Questions and Answers on a Nanobody for a Carboxypeptidase Regulatory-Like Domain Protein

The target is the carboxypeptidase regulatory-like domain-containing protein from Planctomycetia, possibly one domain of it: MLRRTLIALLFLIPLGFTGCGSGNPHLHGKVTFTDGTPLDKGSVCFLKEGYLARGQIKSDGSYEVGSLEENDGLPPGTYQVYIDGATVEDTRSPTGTSPMLDADMTKPETSGLTVTVPVDNGTLDITVKKPKKK

The binder is a nanobody, numbered here sequentially along its chain, and it starts as: QVQLQESGGGLVQPGGSLRLSCAASGSVTSWNFQGWYRQAPGKQREQVATISPSDLKAYADSVKGRFTISRDNAKNTVYLQMNSLKPEDTAVYYCNAFFQNRNAGFDFSWGQGTQVTVSS

Predicted structure:
Amino acid sequence: MLRRTLIALLFLIPLGFTGCGSGNPHLHGKVTFTDGTPLDKGSVCFLKEGYLARGQIKSDGSYEVGSLEENDGLPPGTYQVYIDGATVEDTRSPTGTSPMLDADMTKPETSGLTVTVPVDNGTLDITVKKPKKK
Amino acid sequence: QVQLQESGGGLVQPGGSLRLSCAASGSVTSWNFQGWYRQAPGKQREQVATISPSDLKAYADSVKGRFTISRDNAKNTVYLQMNSLKPEDTAVYYCNAFFQNRNAGFDFSWGQGTQVTVSS
Repeated sequence: MLRRTLIALLFLIPLGFTGCGSGNPHLHGKVTFTDGTPLDKGSVCFLKEGYLARGQIKSDGSYEVGSLEENDGLPPGTYQVYIDGATVEDTRSPTGTSPMLDADMTKPETSGLTVTVPVDNGTLDITVKKPKKK
Repeated sequence: QVQLQESGGGLVQPGGSLRLSCAASGSVTSWNFQGWYRQAPGKQREQVATISPSDLKAYADSVKGRFTISRDNAKNTVYLQMNSLKPEDTAVYYCNAFFQNRNAGFDFSWGQGTQVTVSS
């Protein structure tokens, strides 16, 4: 008479715990050169010890930060900020690309940019420099 | 559509090693960020290791010095070498990638996961 309780393992929907109501602060902004033209390649990267978040830079220079999912923000804390992947094709270069930015902007330790999250209004606008003269 | 498939998980004793692989298939115009994440039972998914388009790597504090992320672009595969494994590393491990798709948009893709169990 009594049933076997073959409890099928419950599929925990990946977001099934969202009912606890906790999310990361959001962050967005624009990346422009000093003359106001947008940077249209690469990602804005946010690095702190043990954590990396990033936002892909769109053609108008805008970005929105994601960590686990697109546009889901980043945990509170102080981050070094830098730009990764801002290059153009250059078949004369050994790597096949050439940089769009000053090399200092492409590394967390040399960019000189930091941000503490949460940011008022959730906005961080970034001005970048072209590569140094050759 | 880009599809990601993890492999290399399994049962291992404390102090052991595993190497996870994440192979990408489908229409990829360009690589972007790739990474490994893990989710233990009853916990939120956490970032374990990431690699940027320029090969800059970041690791969670709990795995730094023990885990190494690497990439083989010819095979469209990213790896996680896990050494000195501990019971607290037990989780489902997921790979993740951003890709530029052929419609000038970006895809954010997850694999289905591979189980890693560290116990004696």

Every structure and every outcome below is a computer prediction; no binding has been measured in an assay.

1. What happens when the threonine at position 29, in the binder's CDR1, becomes phenylalanine (T29F)? The mutant is predicted to bind more tightly than the start, so it becomes the running best. The contacts don't explain why, since neither Thr29 nor Phe29 holds a steady contact with the target. Changes appear elsewhere: the binder's Phe33 now also packs against the target's Asp84, Gln47 against Tyr51 and Ala58 against Gly50. In exchange, binder Tyr37 loses its hydrogen bond to the backbone of target Ser67, Lys64 its salt bridge with Glu49, and Phe98 its packing on Arg54.

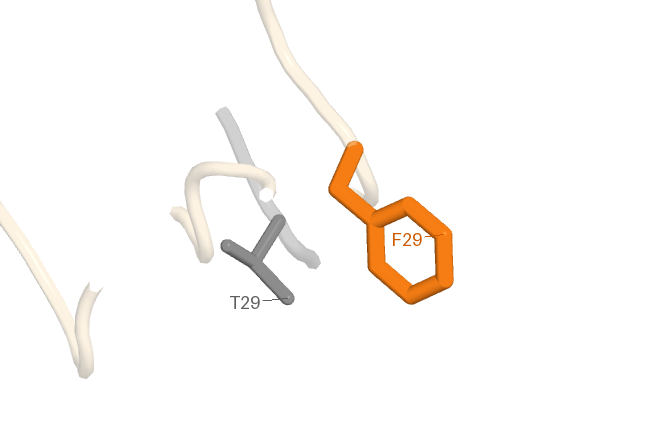
Close-up of T29F, with the old side chain in gray and the new one in orange; target residues would be blue, but none is close enough to be drawn. In every panel, a dashed line is a polar contact in that particular model; the description keeps to bonds found in a majority of the models.

2. Can the serine at position 52, in CDR2, be exchanged for aspartate (S52D)? Predicted affinity falls sharply, and the running best stays as it was. Ser52 hydrogen-bonds to the target's Asp84, whereas Asp52 bonds to Tyr82 instead. The neighboring binder residue Ser54 also loses both of its hydrogen bonds to Asp84. Lys64 regains its salt bridge with Glu49, and two CDR3 residues, Asn96 and Phe98, pick up Arg54, but these gains don't make up the difference. A likely reason is that a second negative charge is unwelcome beside Asp84.

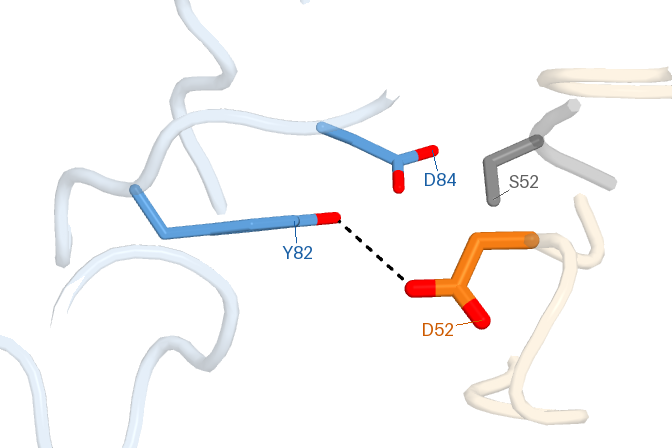
Close-up of S52D, with the target's Tyr82 and Asp84.

3. What if two CDR1 residues change together, valine 28 to phenylalanine and phenylalanine 33 to isoleucine (V28F/F33I)? The pair ranks far worse by the model and is not kept. Position 28 has no steady contact before or after. Phe33, by contrast, packs on the target's Cys45, Leu52, Arg54 and Asp84, and Ile33 holds none of them. The whole binder shifts, and Ser52 and Ser54 lose hydrogen bonds to Asp84. Losing the large aromatic ring may be the cause, but this trial alone can't separate the two mutations.

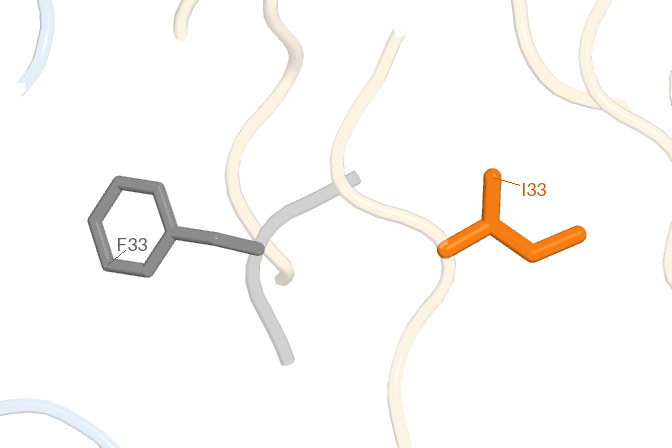
Close-up of F33I from the V28F/F33I pair, with the old binder laid onto the new pose; no target residue is close enough to be drawn.

4. And if phenylalanine 33 becomes isoleucine by itself (F33I)? Predicted binding is again much reduced, and the running best is unchanged. Here the model can't settle on a reliable placement for the mutant, so there are no new contacts to interpret. The trial does show that F33I is enough on its own for a large predicted loss. Isoleucine is greasy too, so the aromatic ring or its size probably matters at this position.

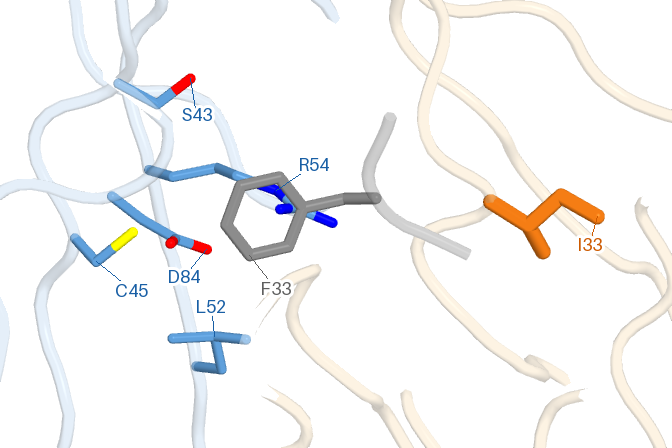
Close-up of F33I, with the target's Ser43, Cys45, Leu52, Arg54 and Asp84.

5. How does the binder respond when asparagine 32 in CDR1 becomes arginine and threonine 50 in CDR2 becomes phenylalanine (N32R/T50F)? It is less likely to bind, by the model, and the running best stands. Asn32 makes only slight contact with the target's Ser43 and Gln56, and Arg32 is no better placed, grazing Asp84 and Gly85. Position 50 packs on Leu52 with either side chain. The clearer change is nearby, where Ser52 and Ser54 lose their hydrogen bonds to Asp84. The two mutations came together, so neither can be singled out for the loss.

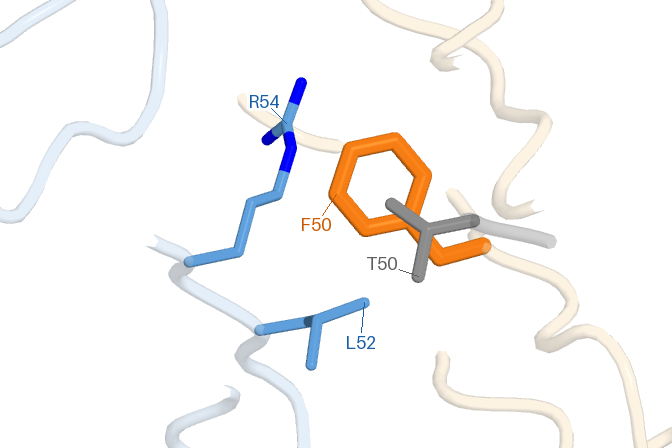
Close-up of T50F from the N32R/T50F pair, with the target's Leu52 and Arg54.

6. Does the tyrosine at position 59, at the end of CDR2, matter if it is swapped for leucine (Y59L)? Predicted affinity is about the same, so the mutation is not carried forward. Tyr59 touches the target's Glu49 and Gly50 only lightly, and Leu59 just grazes Gly50. Binder residues Gln47 and Thr50 do lose their packing on Leu52, yet the ranking hardly moves. A side chain with so little contact probably has little to lose.

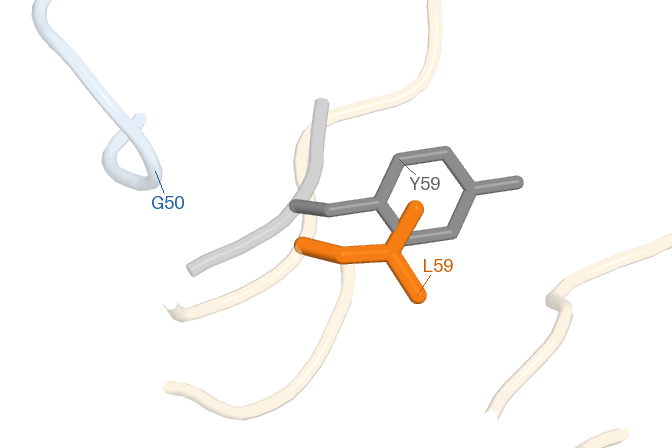
Close-up of Y59L, with the target's Gly50.

7. What does replacing phenylalanine 98, in CDR3, with aspartate do (F98D)? Predicted affinity rises by a large margin, and F98D joins T29F in the running best. Phe98 packs on the target's Gln56, while Asp98 forms a salt bridge with Arg54. The binder shifts as well: Asn32 now hydrogen-bonds to Ser43, the backbone of Phe99 bonds to Gln56, and Phe106 gives up its packing on Gln56. The likely reason for the gain is opposite charges meeting, with an acid now facing the target's arginine.

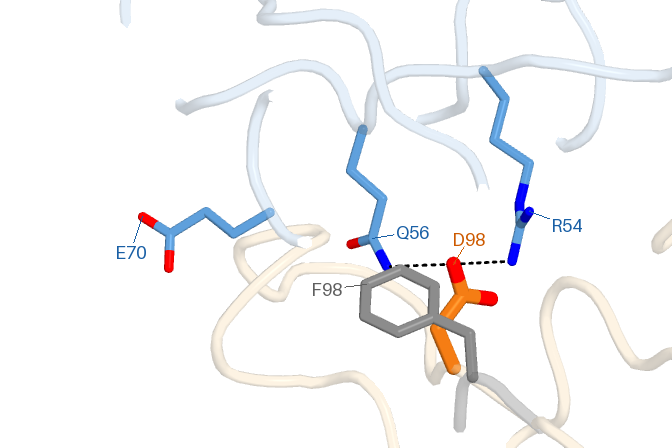
Close-up of F98D, with the target's Arg54, Gln56 and Glu70.

8. Does S52D fare any differently now that aspartate sits at position 98? It is still predicted to bind far more weakly, and the running best keeps Ser52. Asp52 again trades the hydrogen bond with the target's Asp84 for one with Tyr82, and it now sits close to Asp84 with the same charge. Ser54 loses its bonds to Asp84 once more, and the backbone bond from Phe99 to Gln56 goes too. Repulsion between the two acids fits both trials of this mutation.

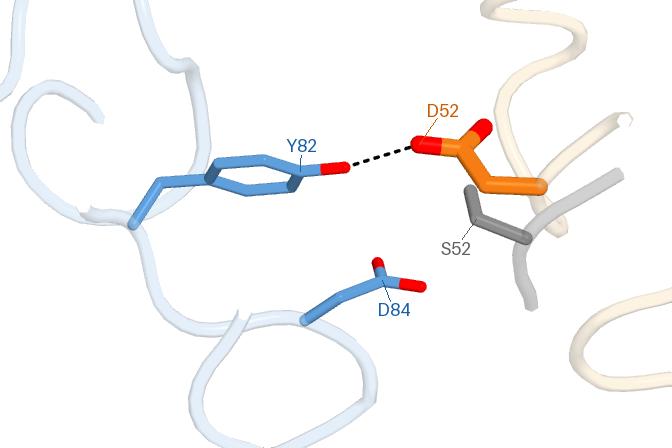
Close-up of S52D in the newer background, with the target's Tyr82 and Asp84.

9. Can phenylalanine 99, next along CDR3, become arginine (F99R)? Predicted binding is essentially unchanged, and the mutation is left out. The contact here comes from the binder's backbone, which hydrogen-bonds to the target's Gln56 with either residue, and that may be why the side chain counts for little. Around it, Arg45 and Gln100 gain contacts with Leu68 and Gly42, while Asn32 loses its bond to Ser43.

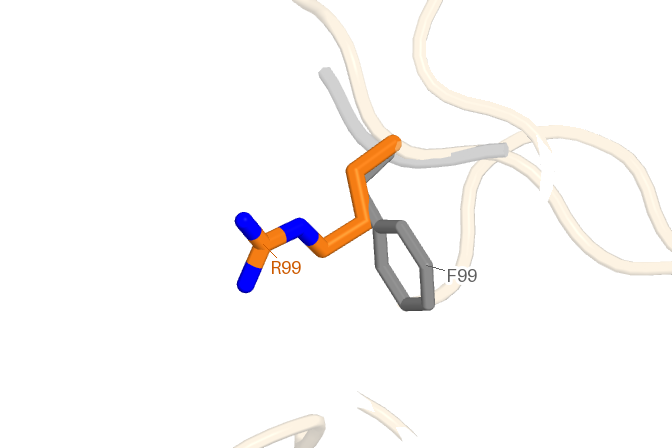
Close-up of F99R; no target residue is close enough to be drawn.

10. Would aspartate suit position 54 in CDR2 better than serine (S54D)? The mutant ranks worse by prediction, so Ser54 stays. Serine bonds to the target's Asp84 through both its backbone and its side chain. Asp54 keeps the backbone bond, packs on Asp84 and adds a bond to the backbone of Gly85, so it has no shortage of contacts. It also brings a like charge close to Asp84, which probably outweighs them.

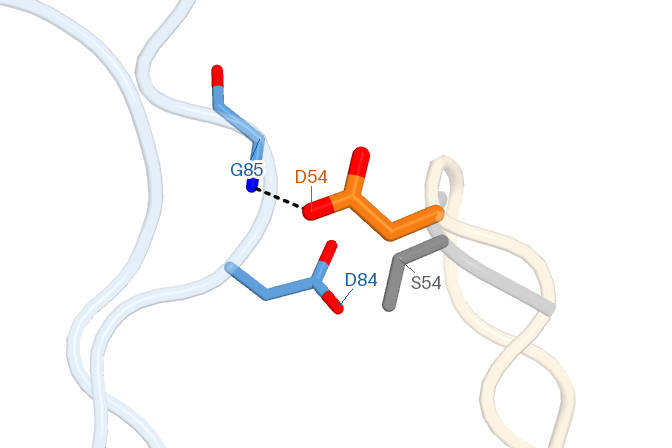
Close-up of S54D, with the target's Asp84 and Gly85.

11. What does trimming leucine 56 in CDR2 to valine do (L56V)? Predicted binding is reduced, and leucine remains. Leu56 packs on the target's Tyr82 and Pro108, and the shorter Val56 reaches only Tyr82. Phe33 also loses Asp84 and Ala58 loses Gly50, though Lys64 regains its salt bridge with Glu49. The smaller side chain probably covers less greasy surface.

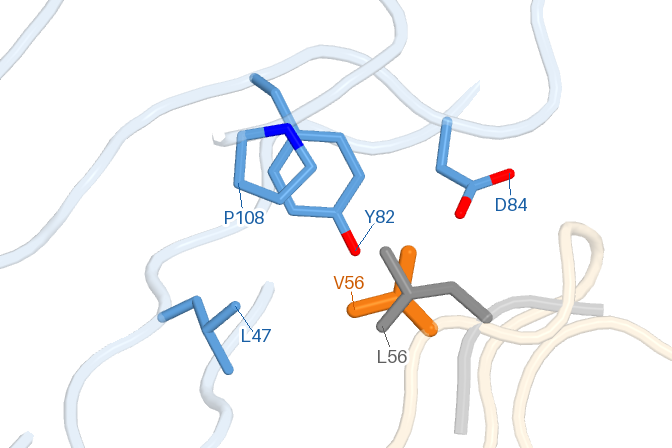
Close-up of L56V, with the target's Leu47, Tyr82, Asp84 and Pro108.

12. Is aspartate a good replacement for asparagine 32 in CDR1 (N32D)? By the model it binds more weakly, and Asn32 is retained. The contacts don't account for this: Asp32 keeps the hydrogen bond to the target's Ser43 and adds one to Gln56, while Phe106 regains its packing on Gln56. More contacts, then, do not guarantee a better ranking.

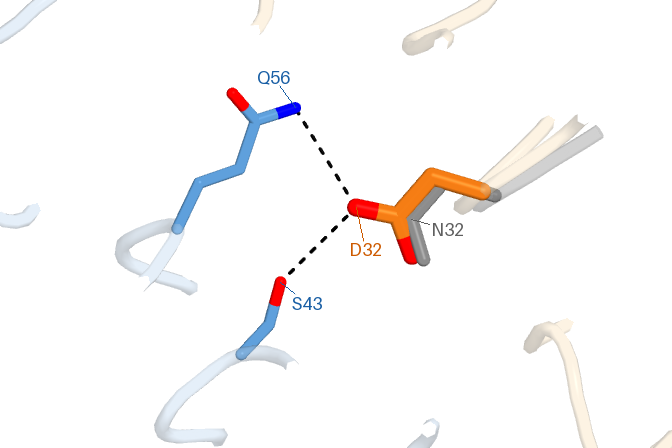
Close-up of N32D, with the target's Ser43 and Gln56.

13. What changes when asparagine 103 in CDR3 becomes serine (N103S)? Almost nothing: predicted affinity holds level, and the running best is not altered. Neither side chain has a steady contact with the target, and both are small and polar, so a flat result is unsurprising.

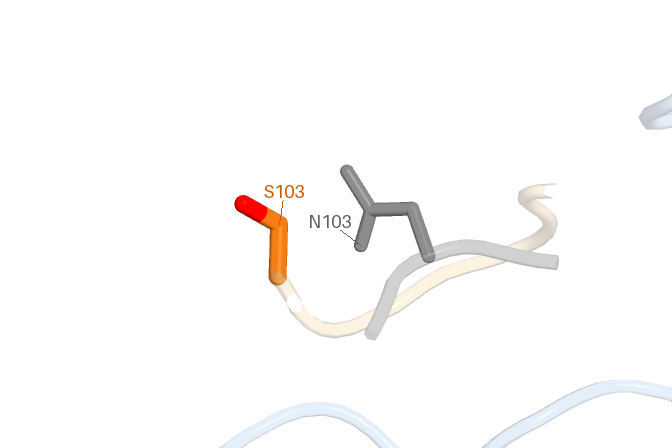
Close-up of N103S, with the old binder laid onto the new pose; no target residue is close enough to be drawn.

14. What if asparagine 32 becomes histidine while alanine 58, in CDR2, becomes valine (N32H/A58V)? The pair is predicted to bind more tightly, and both mutations enter the running best. His32 keeps the bond to the target's Ser43 and also packs on Gly42 and Gln56. Ala58 touches only Gly50, whereas Val58 packs on Leu47, Gly50, Tyr51 and Leu52. The larger side chains plausibly cover more of the target, but the gain can't be divided between them.

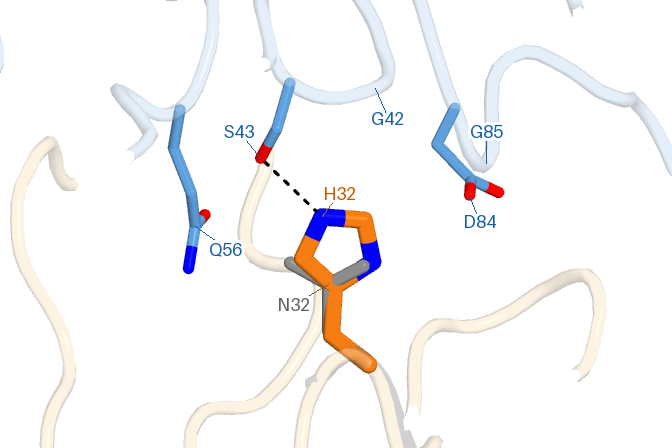
Close-up of N32H from the N32H/A58V pair, with the target's Gly42, Ser43, Gln56, Asp84 and Gly85.

15. How does the binder fare with phenylalanine 33 cut to valine and proline 53, in CDR2, changed to serine (F33V/P53S)? It ranks worse by prediction, and neither mutation is kept. Phe33 packs on the target's Ser43, Cys45, Leu52 and Arg54; Val33 keeps Leu52 and Arg54 and touches Asp84. Pro53 packs on Asp84 and Gly85, and Ser53 instead makes hydrogen bonds to Asp84. Those seem to come at the neighbors' expense, as Ser52 loses its bond to Asp84 and Ser54 its backbone bond. The lost ring at 33 may contribute, but the pair leaves the shares open.

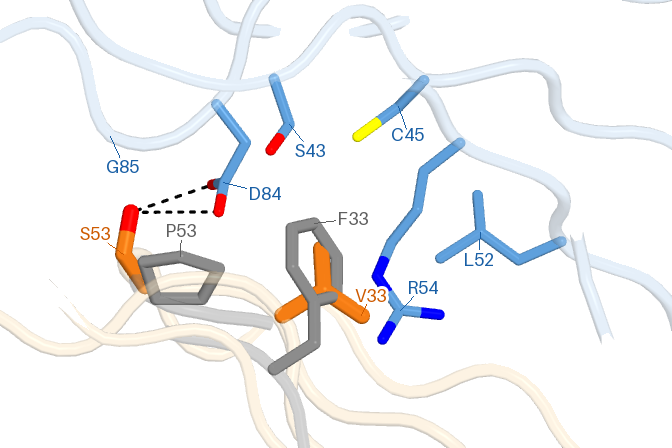
Close-up of F33V/P53S, with the target's Ser43, Cys45, Leu52, Arg54, Asp84 and Gly85.

16. Can position 58 carry a charge, with valine replaced by aspartate (V58D)? Predicted affinity drops steeply, and Val58 stays. Asp58 still packs on the target's Leu47 and Gly50 and bonds to the backbone of Tyr51, but it no longer packs on Tyr51 or Leu52. A charged side chain is probably a poor fit for a spot lined partly by greasy residues.

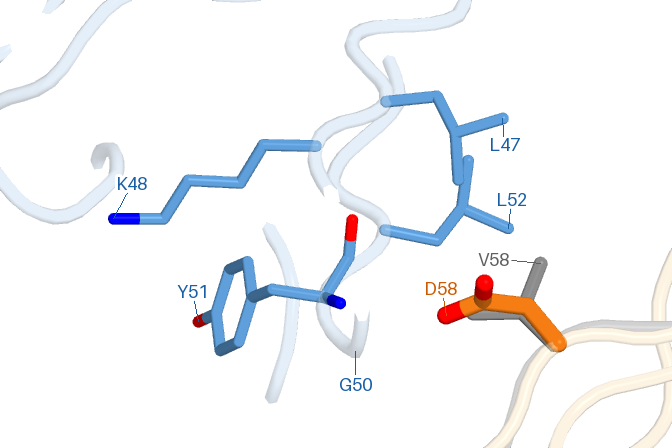
Close-up of V58D, with the target's Leu47, Lys48, Gly50, Tyr51 and Leu52.

17. What follows when threonine 50 in CDR2 becomes alanine and phenylalanine 106 in CDR3 becomes arginine (T50A/F106R)? The model expects weaker binding, and the running best is kept. Position 50 packs on the target's Leu52 either way. Phe106 packs on Glu70, but Arg106 hardly meets it, despite the opposite charge. Phe108 gains contacts with Gly66 and Glu70, while binder Asp107 comes close to Glu70 with a like charge. The two mutations remain unseparated.

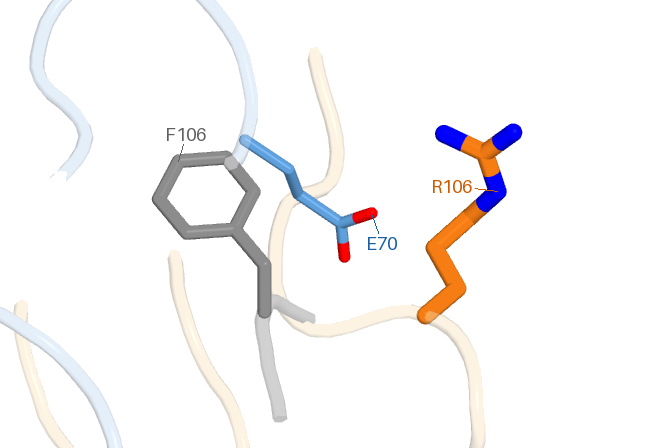
Close-up of F106R from the T50A/F106R pair, with the old binder laid onto the new pose and the target's Glu70.

Which design comes out on top? It is the one carrying T29F, F98D, N32H and A58V, predicted to bind far better than the start: QVQLQESGGGLVQPGGSLRLSCAASGSVFSWHFQGWYRQAPGKQREQVATISPSDLKVYADSVKGRFTISRDNAKNTVYLQMNSLKPEDTAVYYCNADFQNRNAGFDFSWGQGTQVTVSS

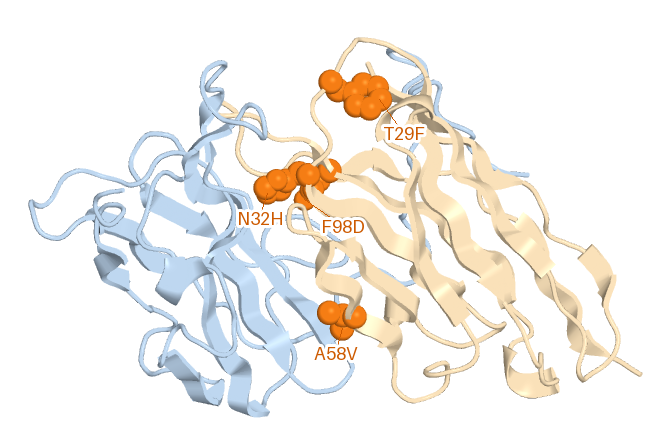
The whole final complex, with the target in pale blue, the binder in pale orange and the side chains that differ from the start as orange spheres.

What, then, does this target want from a binder? The predictions favor an aromatic at position 33, over the target's Cys45, Leu52 and Arg54; isoleucine fails there alone, and valine does poorly in a pair. Near the target's Asp84, they favor small, neutral serines at 52 and 54, and aspartate should be avoided at both. Facing Arg54, an acid at 98 is the clearest single gain. Position 58 calls for a greasy side chain such as valine, not a charge, and position 56 prefers leucine to valine. At 32, histidine looks promising but was tried only alongside A58V; aspartate is disfavored, and arginine did poorly in a pair. Phenylalanine at 29 helps for reasons the contacts don't show. Phe106 and Thr50 are best left alone until their mutations are tested separately. Positions 59, 99 and 103 tolerated the one change tried at each, so they offer some freedom for other design needs.